Design review of a minibinder against a Sphingomonas DUF6265 domain-containing protein

Target sequence, possibly one domain of the protein: MLLFLAPLLFDAQTPDLGWLVGHWCTEPKNGGVTCENWAPMQGGAMRGTGTSEKAGKVTANEAMTILISDSGVVFHAEPANQPPADFRAVKLDAAARSVTFEDATHDYPQRVRYWREGEALLAEISLADGSQARRWRFQRVK

Starting binder, 69 residues: MRLLIIPLPNMRKPLGAILIYNLDTGEAILIVYDPDGLDEDEDDDEIKITVVPVPPERVKARLEAEAAQ

The site spanned target strands bearing Ser52, Lys54 and Arg134 to Arg137, and loops around target Pro83 and Tyr108. Binder loop residues 9 to 15 and 36 to 40 reached across it, binder strands rested on target Tyr108, and two helix arginines paired with target Asp107. All structures and outcomes were computed rather than measured, with each effect drawn from a comparison of predicted interfaces.

Candidate 1. R12P and P14G altered a binder loop where Arg12 had formed salt bridges with target Glu36 and Glu62, and Pro14 had rested on target Ala60. In predicted binding, the variant was greatly improved, and it became the running best. Pro12 lay against target Pro79 and Pro109, Gly14 grazed target Ser52 and Ala60, and binder Lys13 gained a hydrogen bond to target Tyr114. Relocating the rigid proline may have helped the loop fit, though neither change was tested alone.

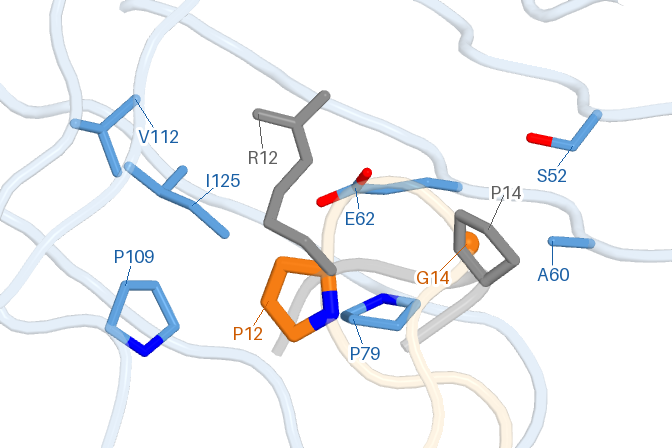
R12P and P14G near target Glu62, Pro79 and Pro109, with old side chains gray, new ones orange and target residues blue. Each close-up shows one of several predicted models, with close polar atoms joined by dashes; the text counts only contacts that most of the models share.

Candidate 2. T50H replaced a strand threonine that touched target Tyr108 and Gln132 and hydrogen-bonded to target Arg134. If it was introduced, binding was expected to weaken. His50 only brushed target residues 132 to 134, suggesting that the ring fitted poorly where threonine had supplied both packing and a hydroxyl.

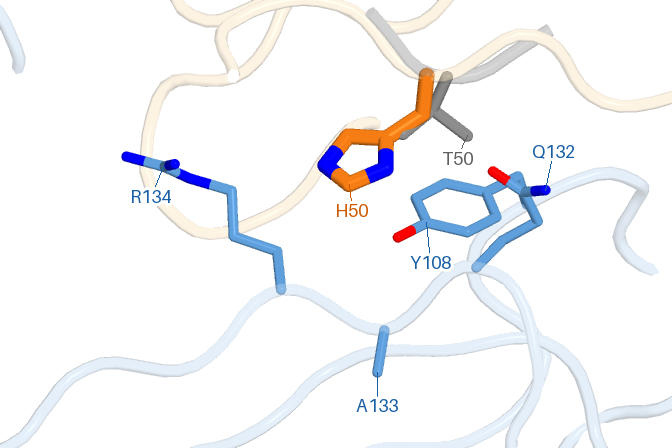
T50H with target Tyr108, Gln132 and Arg134.

Candidate 3. V52F enlarged a strand valine seated against target Tyr108 and Leu127. The predicted outcome was a large loss of affinity. The binder could not be placed reliably, so crowding by the phenyl ring remained a guess.

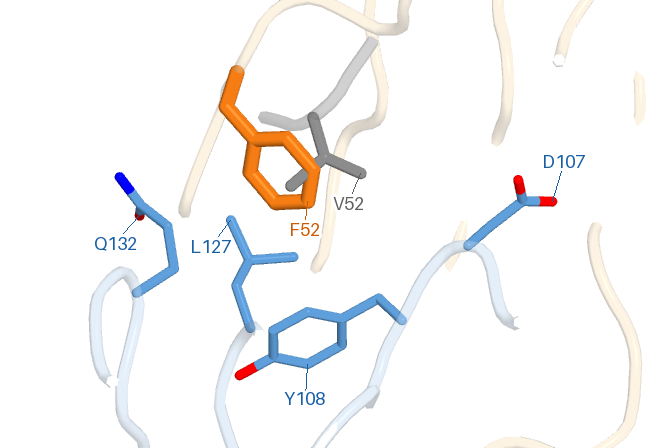
V52F with target Tyr108 and Leu127.

Candidate 4. L15A shortened a loop leucine lying on target Arg134 and Trp136, while E42R reversed the charge of a loop residue whose backbone bonded to target Lys29. With both introduced, predicted affinity fell sharply. No dependable pose emerged. Lost packing or added positive charge near a basic surface could have been responsible.

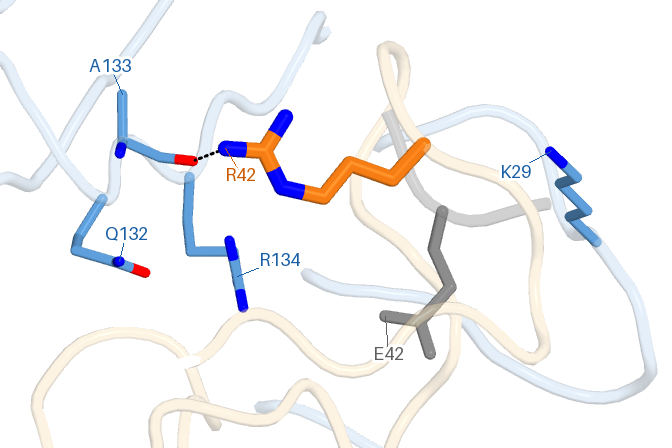
E42R with target Lys29 and Arg134.

Candidate 5. I49F exchanged a loop isoleucine that only grazed target Arg134. The change left predicted affinity about the same and was not kept. Phe49 made equally little contact, which probably explained the tolerance.

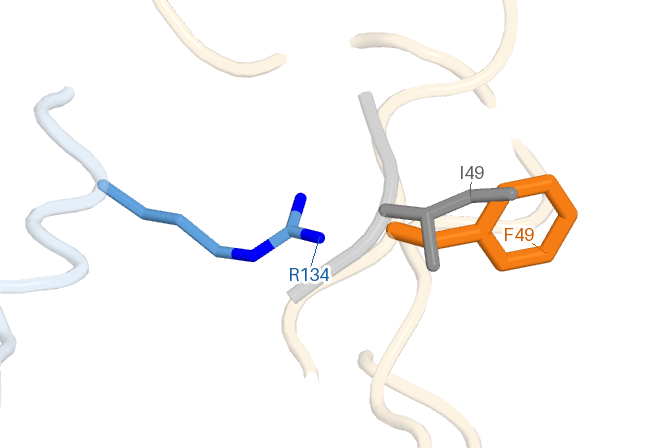
I49F with target Arg134.

Candidate 6. A61Q lengthened a helix alanine that had no consistent target contact. Modelled binding was greatly improved, making this the running best. Gln61 reached target Pro83, and binder Asn10 and Gly14 gained hydrogen bonds to target Asn61 and Ser52, respectively, although binder Pro12 lost its packing. The longer side chain plausibly gave the helix another foothold.

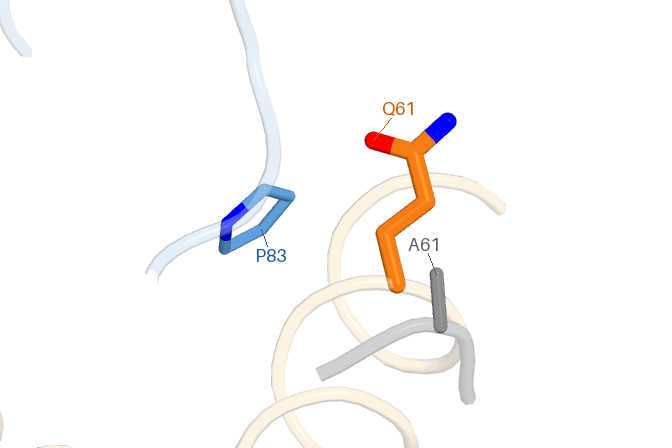
A61Q with target Pro83, the old binder overlaid on the new pose.

Candidate 7. L15Y put tyrosine in place of the loop leucine against target Arg134 and Trp136. If it was introduced, binding was predicted to weaken greatly. The pose was too uncertain to interpret, but a bulky, rigid ring may have been unable to pack as leucine had.

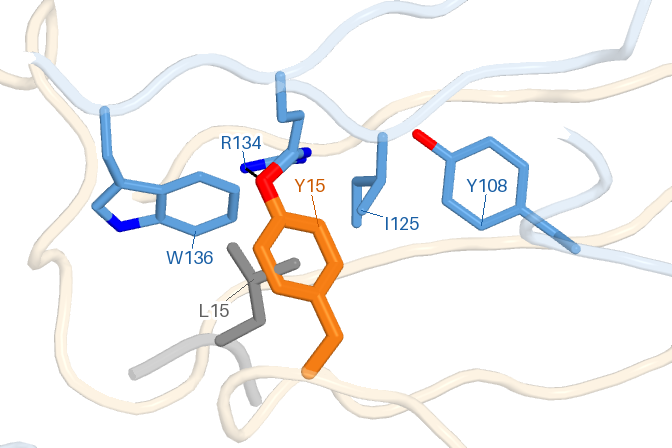
L15Y with target Arg134 and Trp136.

Candidate 8. G14D replaced the loop glycine whose backbone bonded to target Ser52. R58W replaced a helix arginine that touched the target's Pro83, bonded to its Pro84 backbone and paired with its Asp107. The prediction was a large loss of affinity. With no reliable pose, crowding in the loop could not be distinguished from lost polar contacts on the helix.

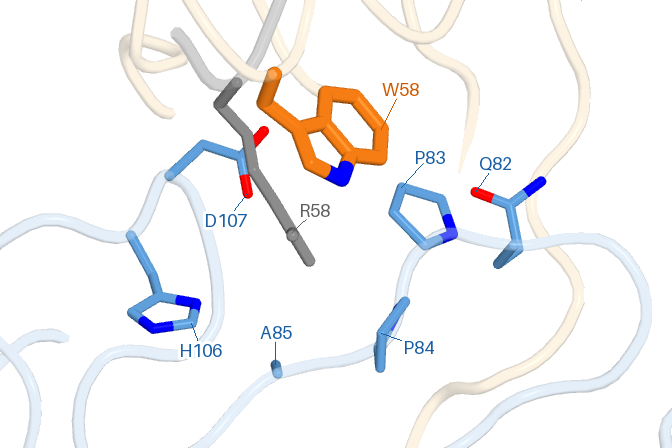
R58W with target Pro83, Pro84 and Asp107, the variant overlaid on the earlier pose.

Candidate 9. N10H and G14T changed one loop. Asn10 had touched target Ala60 and Ala80 and hydrogen-bonded to the target backbone at Asn61 and Ala80, while Gly14 had bonded to target Ser52. With both introduced, computed affinity dropped steeply. Thr14 still bonded to that serine, but His10 kept only packing against target Ala80. Losing the amide's hydrogen bonds or glycine's flexibility may have mattered.

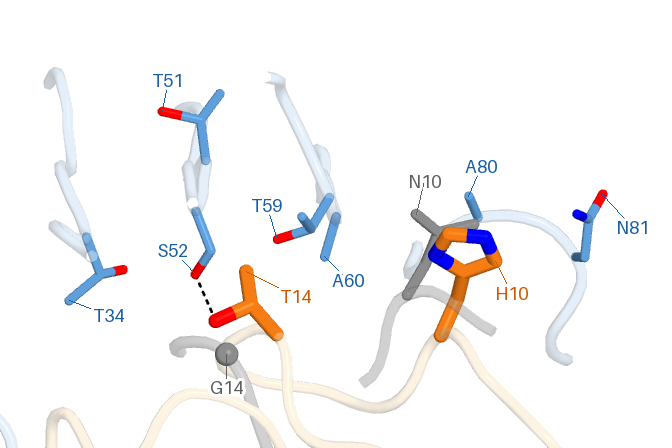
N10H and G14T with target Ser52, Ala60 and Ala80.

Candidate 10. V54R replaced a loop valine resting on target Asp107. The change severely compromised predicted affinity. Despite the nearby acid, Arg54 found no stable partner, the binder shifted, and its Asn10 lost both hydrogen bonds to the target backbone. Opposite charge apparently could not substitute for a compact fit.

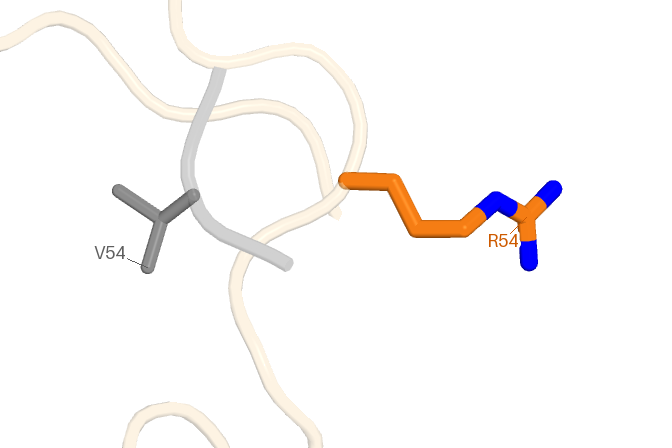
V54R, the old binder overlaid on the new pose, with no target residue close enough to draw.

Candidate 11. D39A trimmed a loop aspartate that touched target Arg134 and bonded to the backbone of target Arg135, while Q61M replaced the helix glutamine on target Pro83. In predicted binding the variant was improved, and both changes entered the running best. Ala39 lay against target Trp136 and Met61 stayed on the proline, though binder Arg58 lost its salt bridge. Nonpolar side chains may have suited these rings better, but their contributions were not separated.

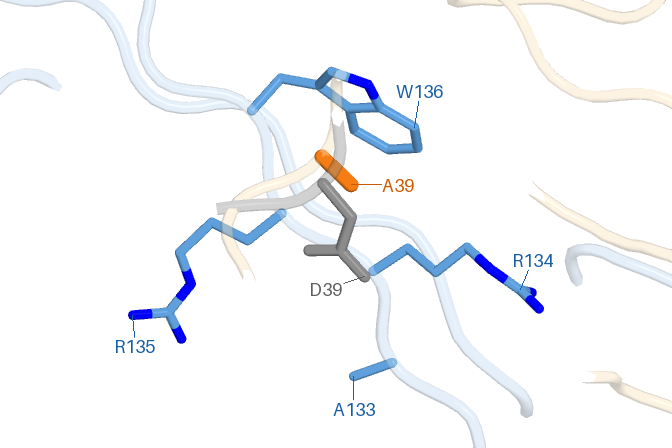
D39A with target Arg134, Arg135 and Trp136.

Candidate 12. T50E replaced the strand threonine that lay on target Tyr108 and now bonded to both target Gln132 and Arg134. If it was introduced, much weaker binding was expected. Glu50 touched target Gln132 and bonded to target Ser131 in a shifted pose. Like histidine, glutamate seemed too large to reproduce threonine's contacts.

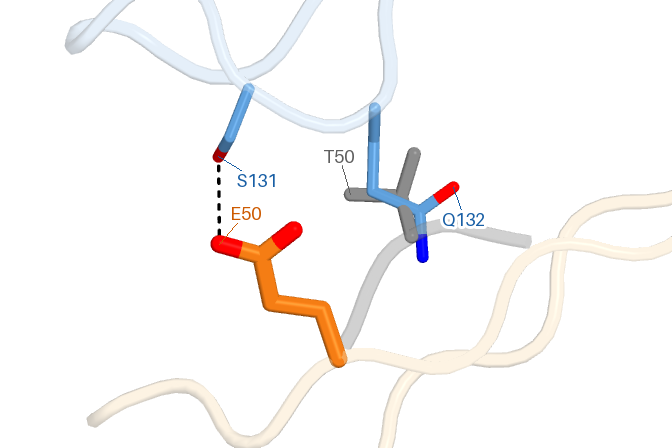
T50E with target Ser131 and Gln132, the old binder overlaid on the new pose.

Candidate 13. D36E extended a loop aspartate salt-bridged to target Lys54, and V54Y enlarged the binder valine on target Asp107. The computed outcome was a large loss of affinity. Binder Glu36 touched target Thr59 instead of the lysine, Tyr54 stayed on the target aspartate, and binder Asn10 and Lys13 lost hydrogen bonds. Either larger residue might have disturbed the binder's seating.

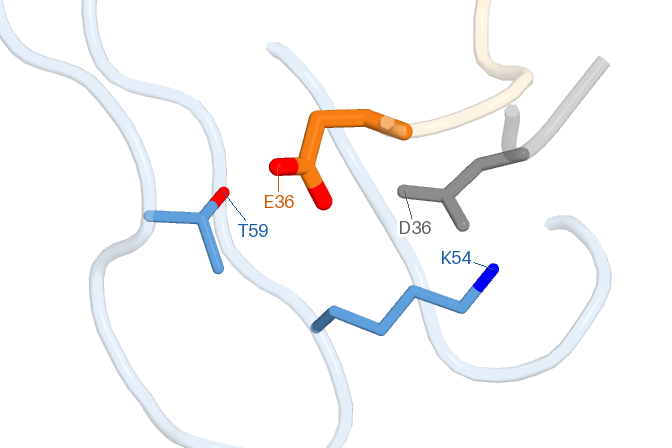
D36E with target Lys54 and Thr59.

Candidate 14. D36R reversed the charge facing target Lys54, and M61I replaced the helix methionine on target Pro83. With the pair introduced, modelled affinity fell sharply. Arg36 bonded to target Ser52 and touched the lysine without a salt bridge, while Ile61 had no lasting contact. Charge repulsion, isoleucine's shorter reach or both could have contributed.

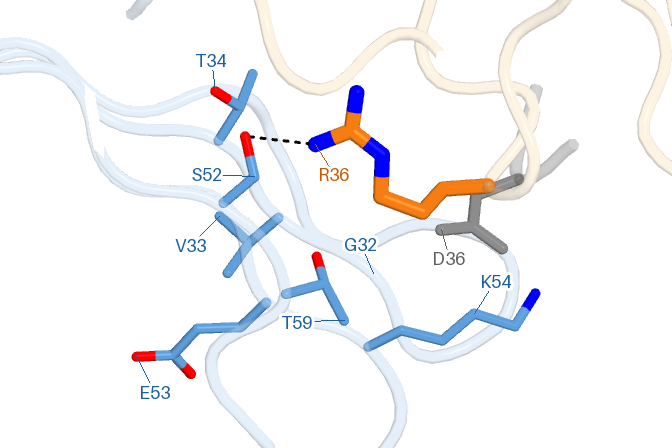
D36R with target Ser52 and Lys54.

Candidate 15. L8H replaced a loop leucine grazing target Gln82, and R58Q the helix arginine bonded to the backbone of target Pro84. The changes badly compromised predicted affinity. His8 bonded to target Gln82, and Gln58 turned to target His106 and Asp107. These additions apparently did not offset contacts lost by binder Pro9, Asn10 and the former arginine.

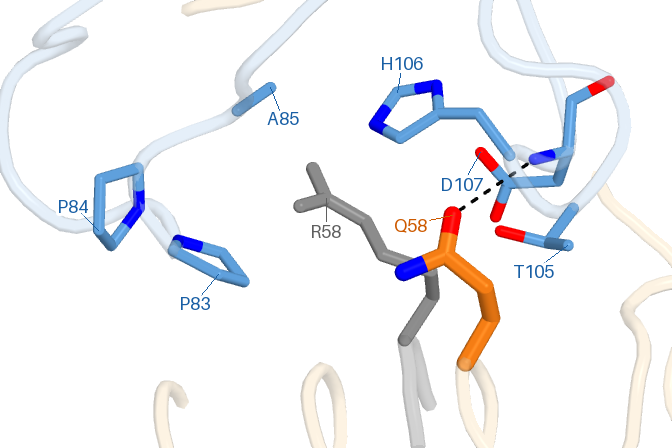
R58Q with target Pro84, His106 and Asp107.

Candidate 16. D36W replaced the aspartate paired with target Lys54, and Q69T the terminal glutamine on target Asn81. Predicted binding was essentially unchanged, and the running best stood. Trp36 spread over target Glu53, Lys54 and Thr59, while Thr69 kept the asparagine contact. Broader packing may have compensated for the salt bridge.

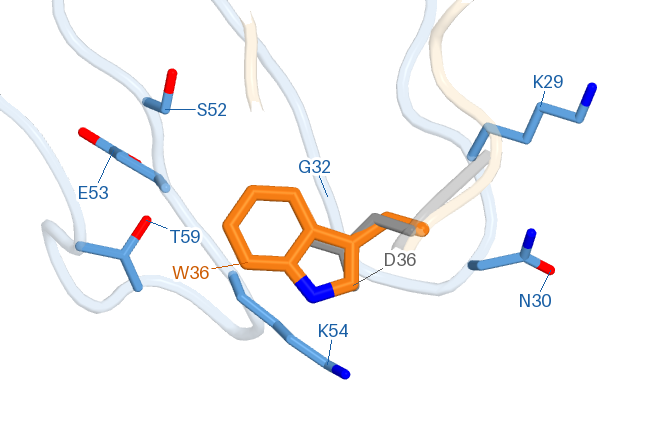
D36W with target Glu53, Lys54 and Thr59.

Candidate 17. N10Y replaced the loop asparagine bonded to the target backbone at Asn61 and Ala80. If it was introduced, binding was predicted to become far weaker. Tyr10 met a nonpolar patch including target Pro79, Phe87 and Pro109, but the asparagine's bonds vanished, as did backbone bonds from binder Lys13 and Gly14. That polar network seemed worth more than extra packing.

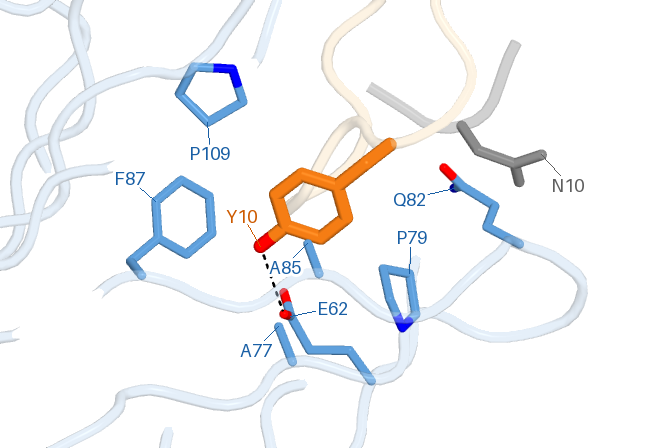
N10Y with target Pro79, Phe87 and Pro109, the old binder overlaid on the new pose.

Candidate 18. N10Y again replaced that backbone-binding asparagine, now alongside P12K at a loop proline that skimmed target Glu62. The predicted result was a large loss of affinity. Tyr10 lay on target Thr59 and Ala60, and Lys12 formed a salt bridge with target Glu62. The missing amide bonds were again a likely cause, since N10Y had fared poorly alone.

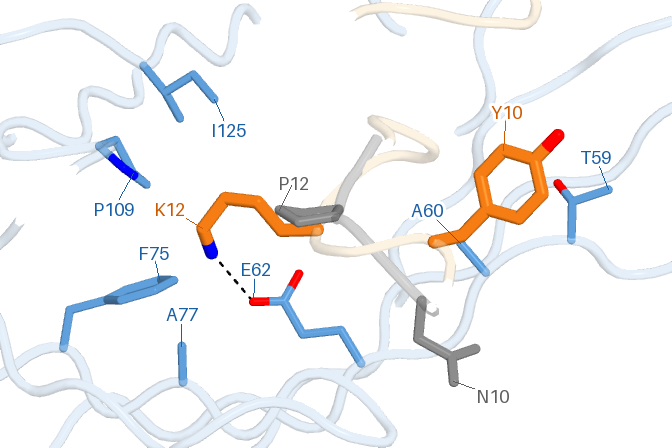
N10Y and P12K with target Thr59, Ala60 and Glu62.

The best design overall was candidate 11, which carried R12P, P14G, D39A and A61M relative to the start. Its interface was confidently modelled and its predicted binding far better than the starting binder's.

Final sequence: MRLLIIPLPNMPKGLGAILIYNLDTGEAILIVYDPDGLAEDEDDDEIKITVVPVPPERVKMRLEAEAAQ

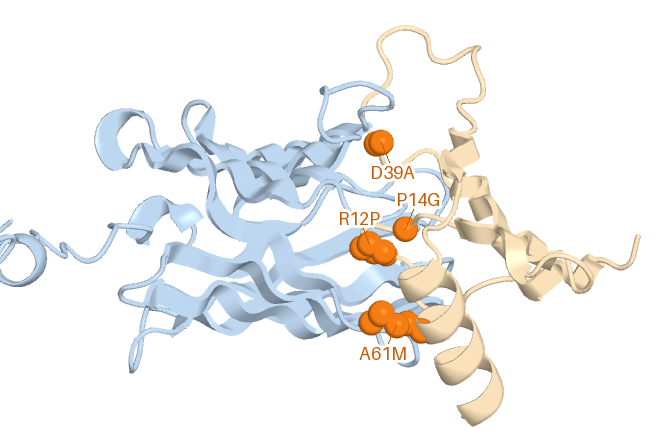
The final complex, with the target pale blue, the binder pale orange and side chains differing from the start as orange spheres.

The predictions favored a binder loop with Asn10 bonding to the target backbone, Pro12 and Gly14 as a pair, and Leu15 against target Arg134 and Trp136. On the binder strand they favored compact residues, with Thr50 bonding to target Gln132 and Arg134 and Val52 against target Leu127, followed by Val54 beside target Asp107. Binder position 61 did best with a side chain long enough to reach target Pro83, especially methionine combined with Ala39. Binder Lys13, Glu40, Lys48 and Arg62 also made polar contacts but were never varied.

The predictions tolerated binder Phe49, and Trp36 together with Thr69. They disfavored tyrosine at binder positions 10 and 15 and the larger residues tried at 50, 52 and 54, and they gave little reason to trade the hydrogen bonds of Asn10 or Thr50 for new contacts elsewhere.